The target is a histidine kinase from Sporomusaceae, possibly a single domain of it.

Target sequence: MQNQKAIKFREFLTVNQITCFAEQETGNEINTVVFRASLDISGQQLPMMIMTDDSIYTLIQVRVVAAIPEKTGQSLLNHVNELNKTYKLFKYFISAENELILACCLPSTPGRFEPELISLSIDMLLQHLQEEYPVVMRKLWATEG

Starting minibinder sequence: RNYSPPDPVEDDVDQLFNQIMAFVDFGPSDEELREALEFVIAVMRKRFPDNEKITAFLDRLAEVLKEDPNAALELFVEFYRSQ

In silico complex, binder last:
């Protein structure tokens, strides 16, 4: 482990007795270490990852929809566009694996990485999803009406 | 307290199950439910081709689904609860 963000985040997890995160070193040029857990949203388990590295950014991603059905109409895309317009901190996108991803990207150099800000950002993601997840699920299956 | 250990299989099962249950709330026809469950089977086969427990479940689910989508849904509920 040479990534200073990962060192600080692991220390934060240890101090707060949070034992559920799995770590994965990627071995790439910017020493990326991925922290993974599932985020509990009103009894729903959404996979989350936190990507730490030597760059000026730290990325949090939550998989909101595991697989978007082929019959899903334009209404989901329109709704996702509206969510992206409404919220400054969050970005929704569809991955190459047909997943709906909610991302939060924080400017954080290794020297200015604050684990408490990551924790706050996750709390904001959780609060956002408590409200918006049911709406996304309705749009996922909605057809023309 | 809002965090759980990661488990790729359980994460997909949880999410796909809840996607189906959200669909059920729309009151789908039997054929619409069949199509949704066929989609989930296809997704899980692609993502977990070497998982014997999942493959066995999906084989049974596909067999039940041919006859009765509502029985297949009940089987999925039972599988989800066993996780």
């Amino acid at each position: 482990m040479q990534n200073q963000k990962a060192i600080k985040f692991r220390e934060f997890l240890t101090v707060n007795q949070i034992t559920c995160f799995a770590e994965q070193e990627t071995g790439n040029e910017i020493n990326t270490v991925v922290f993974r857990a599932s985020l509990d949203i009103s009894g729903q388990q959404l996979p989350m990852m936190i990507m730490t590295d030597d760059s000026i950014y730290t990325l949090i991603q939550v998989r909101v929809v595991a697989a978007i059905p082929e019959k899903t109409g334009q209404s989901l895309l329109n709704h996702v566009n509206e969510l992206n317009k409404t919220y400054k901190l969050f970005k929704y996108f569809i991955s190459a694996e047909n997943e709906l991803i909610l991302a939060c990207c924080l400017p954080s150099t290794p020297g200015r990485f604050e684990p408490e800000l990551i924790s706050l950002s996750i709390d904001m993601l959780l609060q956002h999803l408590q409200e918006e997840y049911p709406v996304v699920m309705r749009k996922l299956w909605a057809t023309e009406g | 307290r809002n965090y759980s250990p990661p488990d790729p299989v359980e994460d997909d099962v949880d999410q796909l199950f809840n996607q189906i249950m959200a669909f059920v709330d729309f009151g789908p026809s039997d054929e619409e439910l069949r199509e949704a469950l066929e989609f989930v089977i296809a997704v899980m086969r692609k993502r977990f081709p070497d998982n014997e427990k999942i493959t066995a479940f999906l084989d049974r689910l596909a067999e039940v689904l041919k006859e009765d989508p509502n029985a297949a849904l009940e089987l999925f509920v039972e599988f989800y609860r066993s996780q």

Every structure and every effect on binding described here comes from computation, not from experiment.

The first candidate, P6->A + F39->I, ranks far worse than the starting design. Binder P6, in the N-terminal loop, rests against target A22, R36 and A37, while F39 on helix 2 covers the target loop at A67, I68 and P69. Both mutations shrink a nonpolar contact, but the candidate cannot be placed reliably on the target, and their effects cannot be separated.

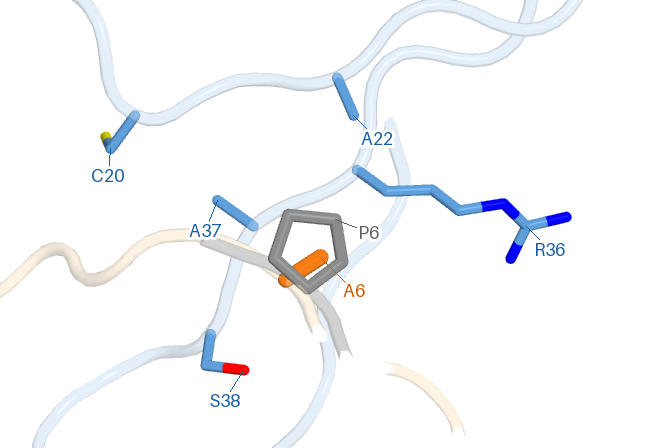
P6->A near target A22, R36 and A37, with the old side chain in gray, the new one in orange and target residues in blue. These views use one predicted model apiece and draw its polar contacts as dashes; some don't hold up in repeat predictions, and the text doesn't count them.

S4->R leaves the predicted binding essentially unchanged. Binder position 4 keeps its backbone-to-backbone hydrogen bond with target S38, and the arginine leans against target Q45 where the serine makes a hydrogen bond. A main-chain pairing can survive a very different side chain, which may explain the tolerance. The starting design remains the current lead.

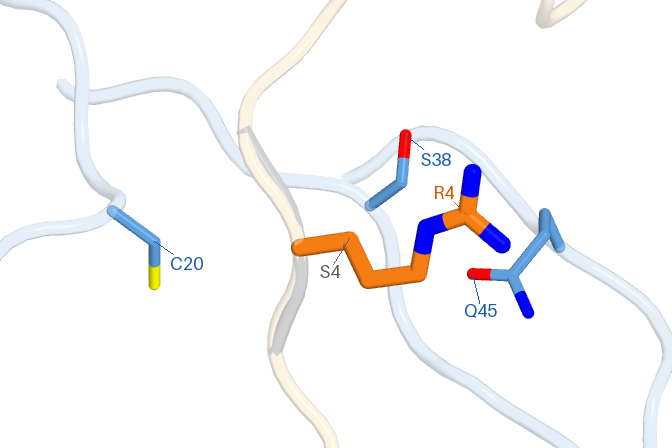
S4->R beside target C20, S38 and Q45.

Q15->R is predicted to destabilize the complex severely. On binder helix 1, Q15 fits against target L46, P47 and A66 and hydrogen-bonds to R63 and to the backbone of R63 and V64. With arginine, no dependable binding mode emerges. A longer, positive side chain probably cannot reproduce the amide's bonds and may be repelled by target R63.

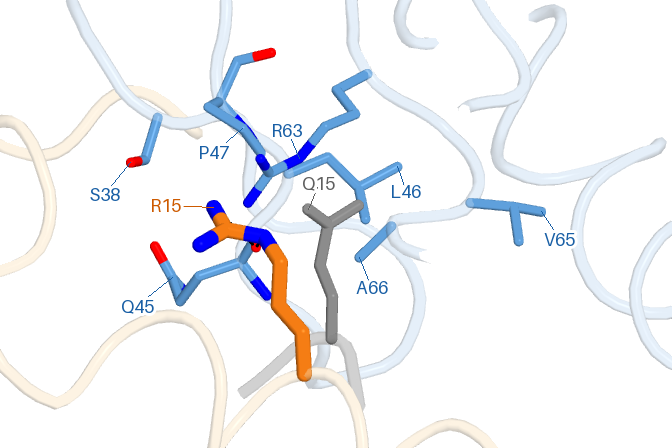
Q15->R among target L46, P47, R63 and A66.

For L16->I + Q19->G, the predicted effect is strongly negative. Binder L16 touches target A66, and Q19 hydrogen-bonds to the backbone of target A66 and A67 while lying against L140. Glycine removes that side chain and tends to loosen a helix. It is a plausible culprit, though isoleucine may contribute and the candidate's placement is too uncertain to tell.

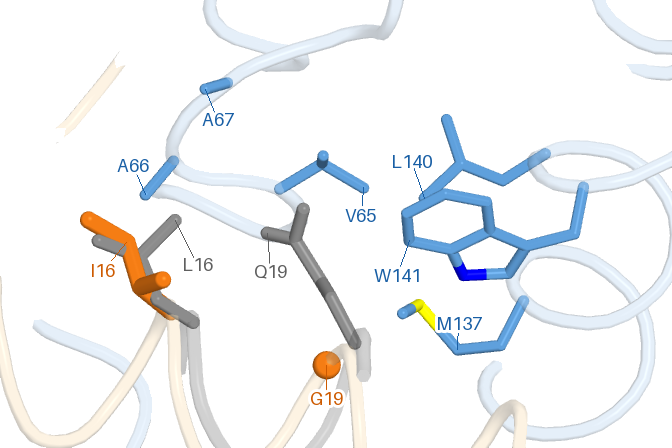
Q19->G and L16->I near target A66, A67, L140 and W141.

F23->L is predicted to bind much more tightly and becomes the current lead. Both side chains at this helix 1 position contact target W141, and binder A22 now also reaches target M137. The smaller leucine may let the helix settle more snugly against the target helix, although so modest a change in contacts does not fully explain the gain.

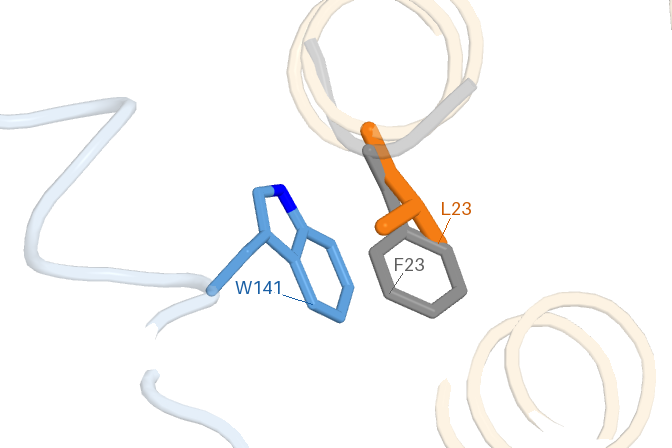
F23->L next to target W141.

With P6->A + Q15->R, the modelled interaction gets far weaker. The proline's contact with the target strand and the glutamine's hydrogen bonds to target R63 are both at stake, and no convincing complex forms. Q15->R has already had this effect alone, so it is probably sufficient here too.

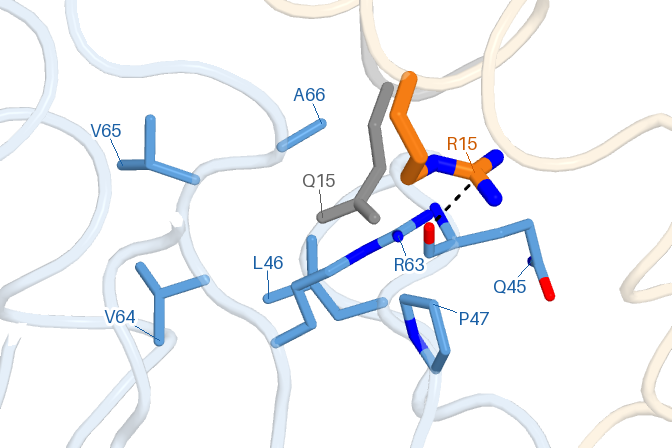
Q15->R beside target P47, R63, V64 and A66.

The candidate L16->F + Q19->D + I20->E + F26->M ranks far worse, again without a trustworthy docked structure. In the current lead, these helix 1 positions span target A66, A67 and the helix from M137 to W141. Aspartate cannot donate side-chain hydrogen bonds as binder Q19 can, and the two new acids would face a largely nonpolar patch. Either could be costly, but no mutation is isolated.

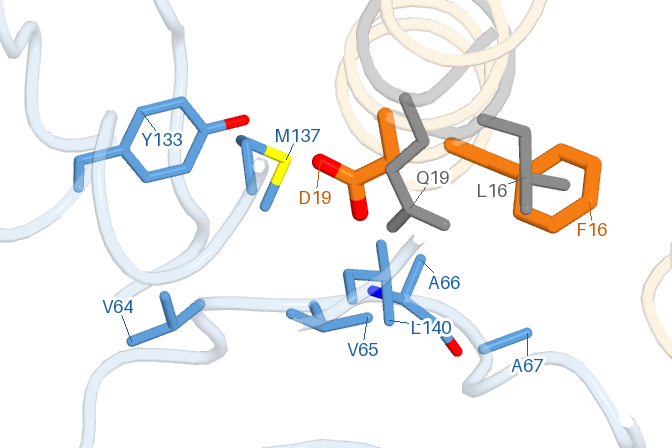
Q19->D and L16->F near target A66, A67, M137 and L140, with the variant laid onto the earlier design's pose.

P6->A by itself makes no appreciable difference to the ranking and is not kept. Alanine still meets target R36 and A37, giving up only target A22. The proline ring therefore looks dispensable, which points to F39->I as the likelier problem in the first candidate, although that one was built on the starting design.

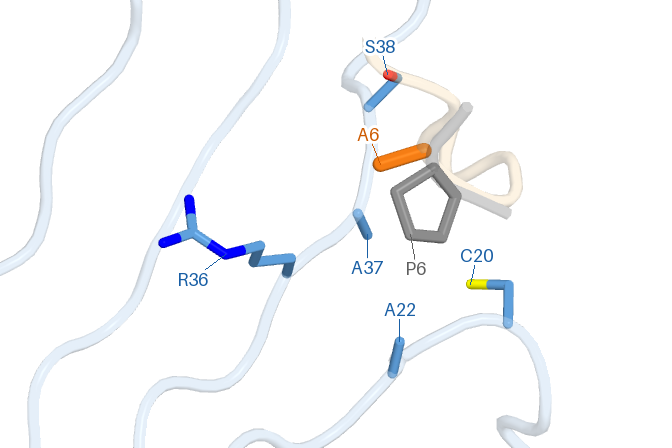
P6->A against target A22, R36 and A37.

Y3->I is predicted to bind more weakly. The tyrosine in the binder's N-terminal loop nestles among target C20, F21, L39, M48 and I122. Isoleucine keeps C20 and L39 and picks up L126, but loses the others. A short, branched side chain apparently fills this hydrophobic pocket less well than the long aromatic one.

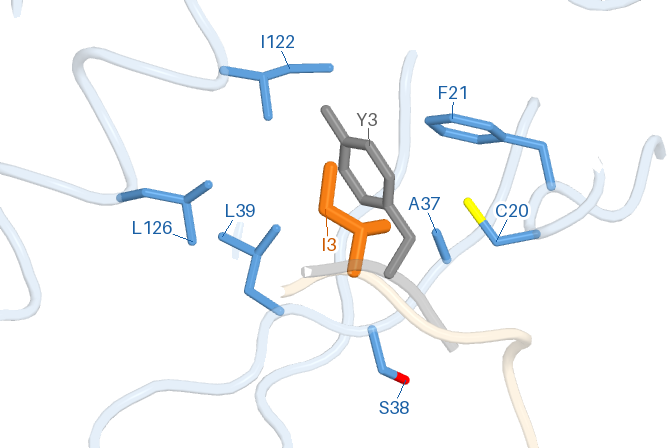
Y3->I among target C20, F21, L39, I122 and L126.

L16->F + F39->V is predicted to destabilize the complex greatly. Binder F16 adds target A67 to its contact with A66, but V39 reaches only target P69, losing A67 and I68. Binder R47 trades a hydrogen bond to the backbone of target E97 for a salt bridge with E99. This is another large loss involving a smaller residue at position 39, suggesting that the target loop needs broad coverage.

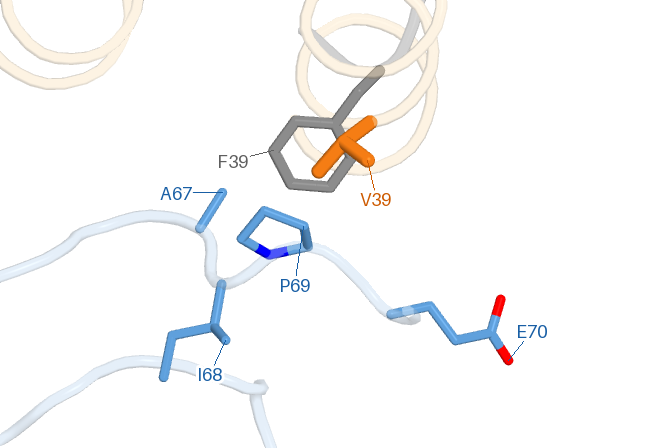
F39->V facing target A67, I68 and P69.

The modelled interaction gets stronger with D11->E + F26->M, and both mutations enter the current lead. Binder E11 retains the aspartate's hydrogen bond to target S38 and its contact with P47. M26 stays against target W141 but no longer touches R138, while binder N2 gains contact with target D40. Longer reach at 11 or greater flexibility at 26 might improve the fit, but the contacts do not reveal which.

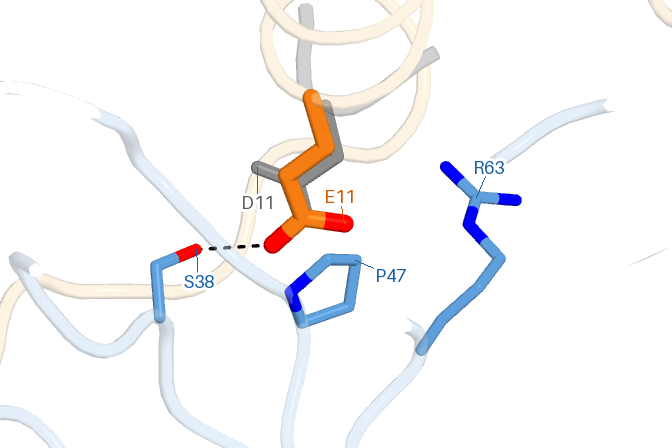
D11->E near target S38, P47 and R63.

Y3->F + L16->F ranks about level with the current lead and is set aside. Binder F3 leaves the tyrosine's pocket to lie against target T19, C20 and A22, and binder N2 and S4 lose their backbone pairing with target D40 and S38. F16 again touches target A66 and A67, possibly compensating. Its apparent tolerance here makes F39->V the more likely cause of the earlier loss with L16->F + F39->V.

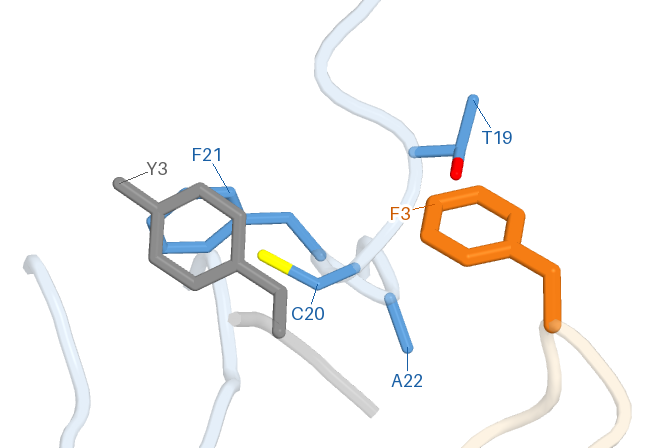
Y3->F near target T19, C20, F21 and A22, with the old binder laid onto the new pose.

The predicted effect of E32->Q is neutral, so the current lead stands. Neither side chain at this helix 2 position makes lasting contact with the target, and removing the charge there seems to matter little.

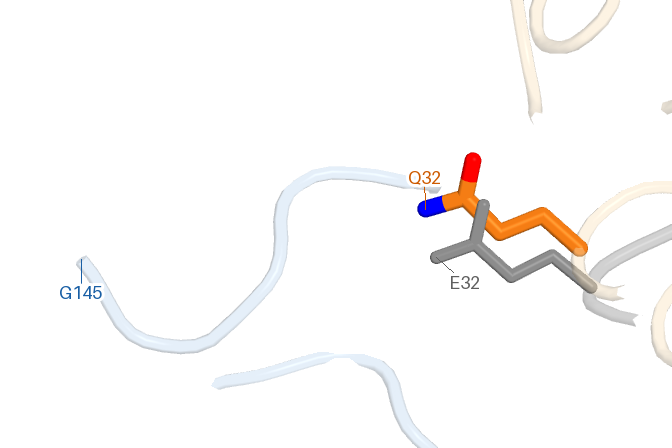
E32->Q with target G145.

N18->G + E35->D also leaves the ranking about where it is and is not adopted. Glycine gives up binder N18's hydrogen bond to target Q44, but binder D14 forms one instead, releasing the backbone of target Q45. The shorter D35 preserves the salt bridge with target K71. Both sites seem able to adjust.

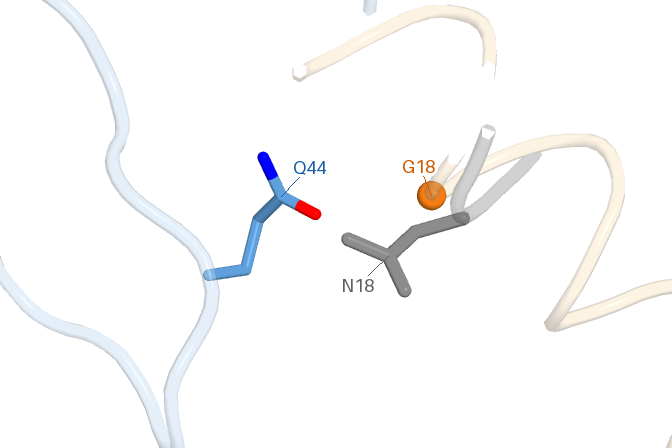
N18->G beside target Q44.

S4->R + E10->D + D14->S + N18->G is predicted to stabilize the complex, and all four mutations join the current lead. Binder R4 keeps the backbone pairing with target S38 and now forms a salt bridge with D40. D10 stays clear of the target, while S14 and G18 only graze target Q44. Binder P5 gains a backbone hydrogen bond to target S38 as E11 loses its bond there, and binder Y3 exchanges target M48 for L126. The salt bridge is a tempting explanation, but S4->R alone neither formed it nor improved the ranking, so the benefit may depend on the combination.

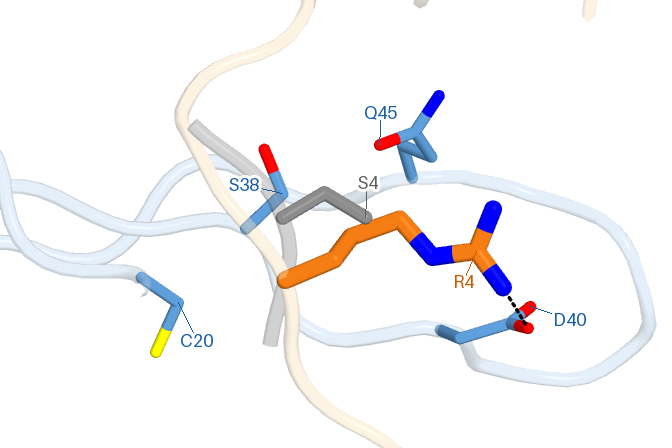
S4->R near target S38, D40 and Q45.

D7->N + E11->L + A22->P + E35->Q is predicted to bind far more weakly. Binder N7 loses the aspartate's contacts with target S38 and Q45, and L11 touches target Q45 and P47 but lacks the backbone hydrogen bond to R63. Q35 reduces the salt bridge with target K71 to a hydrogen bond, and the bridge from binder R4 to target D40 disappears. Binder P22 still meets target M137, but proline may distort helix 1. The blame could be shared.

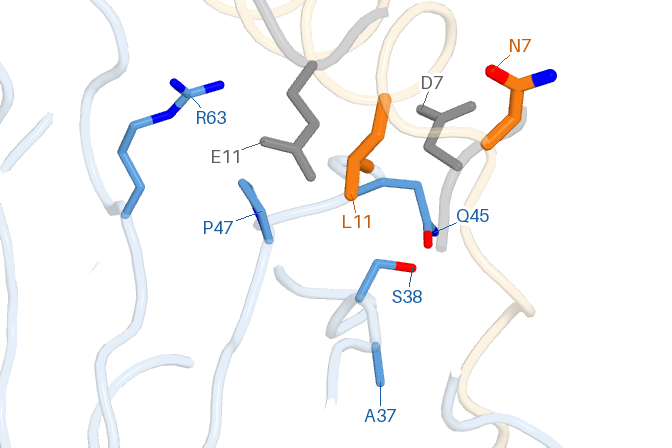
E11->L and D7->N near target S38, Q45, P47 and R63.

D12->K + I20->T + A22->S + R47->L ranks worse than the current lead. Binder K12 replaces the salt bridge to target R63 with one to E99, while binder E11 takes over R63. T20 retreats from target W141, although binder S22 hydrogen-bonds to it. L47 removes a positive charge near target R63 but forfeits hydrogen bonds to the backbone of target A66 and E97. The new polar contacts apparently do not repay the losses, though no single cause can be assigned.

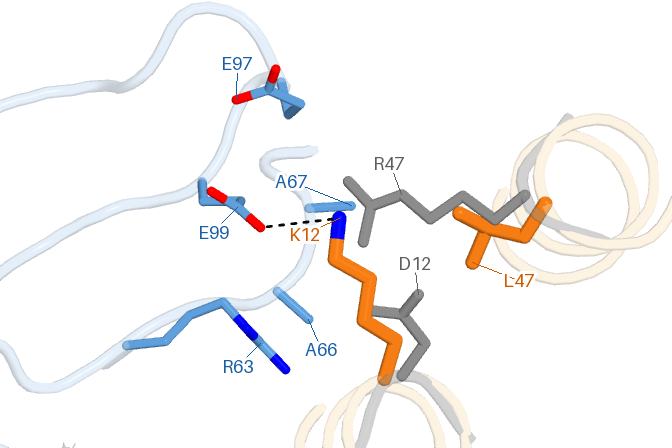
D12->K and R47->L near target R63, A66, E97 and E99.

The best design overall carries S4->R + E10->D + D11->E + D14->S + N18->G + F23->L + F26->M. It ranks far better than the starting design, and its interface is predicted with confidence.

Final sequence: RNYRPPDPVDEDVSQLFGQIMALVDMGPSDEELREALEFVIAVMRKRFPDNEKITAFLDRLAEVLKEDPNAALELFVEFYRSQ

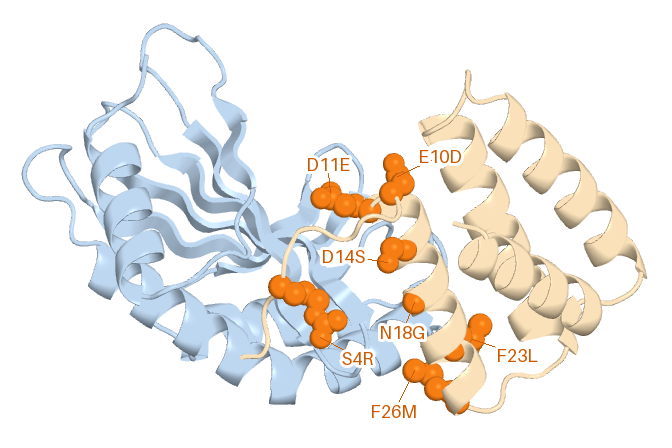
The final complex, with the target in pale blue, the binder in pale orange and side chains that differ from the start as orange spheres.

The predictions favor a binder whose N-terminal loop runs along the target strand at S38 to D40, with an aromatic residue at position 3, preferably the tyrosine that fills the pocket by target F21, L39 and I122. On helix 1, they favor glutamine at 15 for target R63 and probably at 19 for the backbone of target A66 and A67. Around target M137 and W141, they favor nonpolar side chains of moderate size: leucine at 23 is the clearest gain, alongside I20 and M26. On helix 2, phenylalanine at 39 appears important for covering target A67 to P69.

Less directly, the predictions support keeping acids at binder 11 and 12 near target R63, an acid at 35 for target K71, and arginines at 4 for target D40 and at 47 for the target backbone. Binder positions 6, 18 and 32 look forgiving. They argue against arginine at 15 and isoleucine at 3 and, from combined mutations only, against smaller branched residues at 39, glycine or aspartate at 19, and proline within helix 1.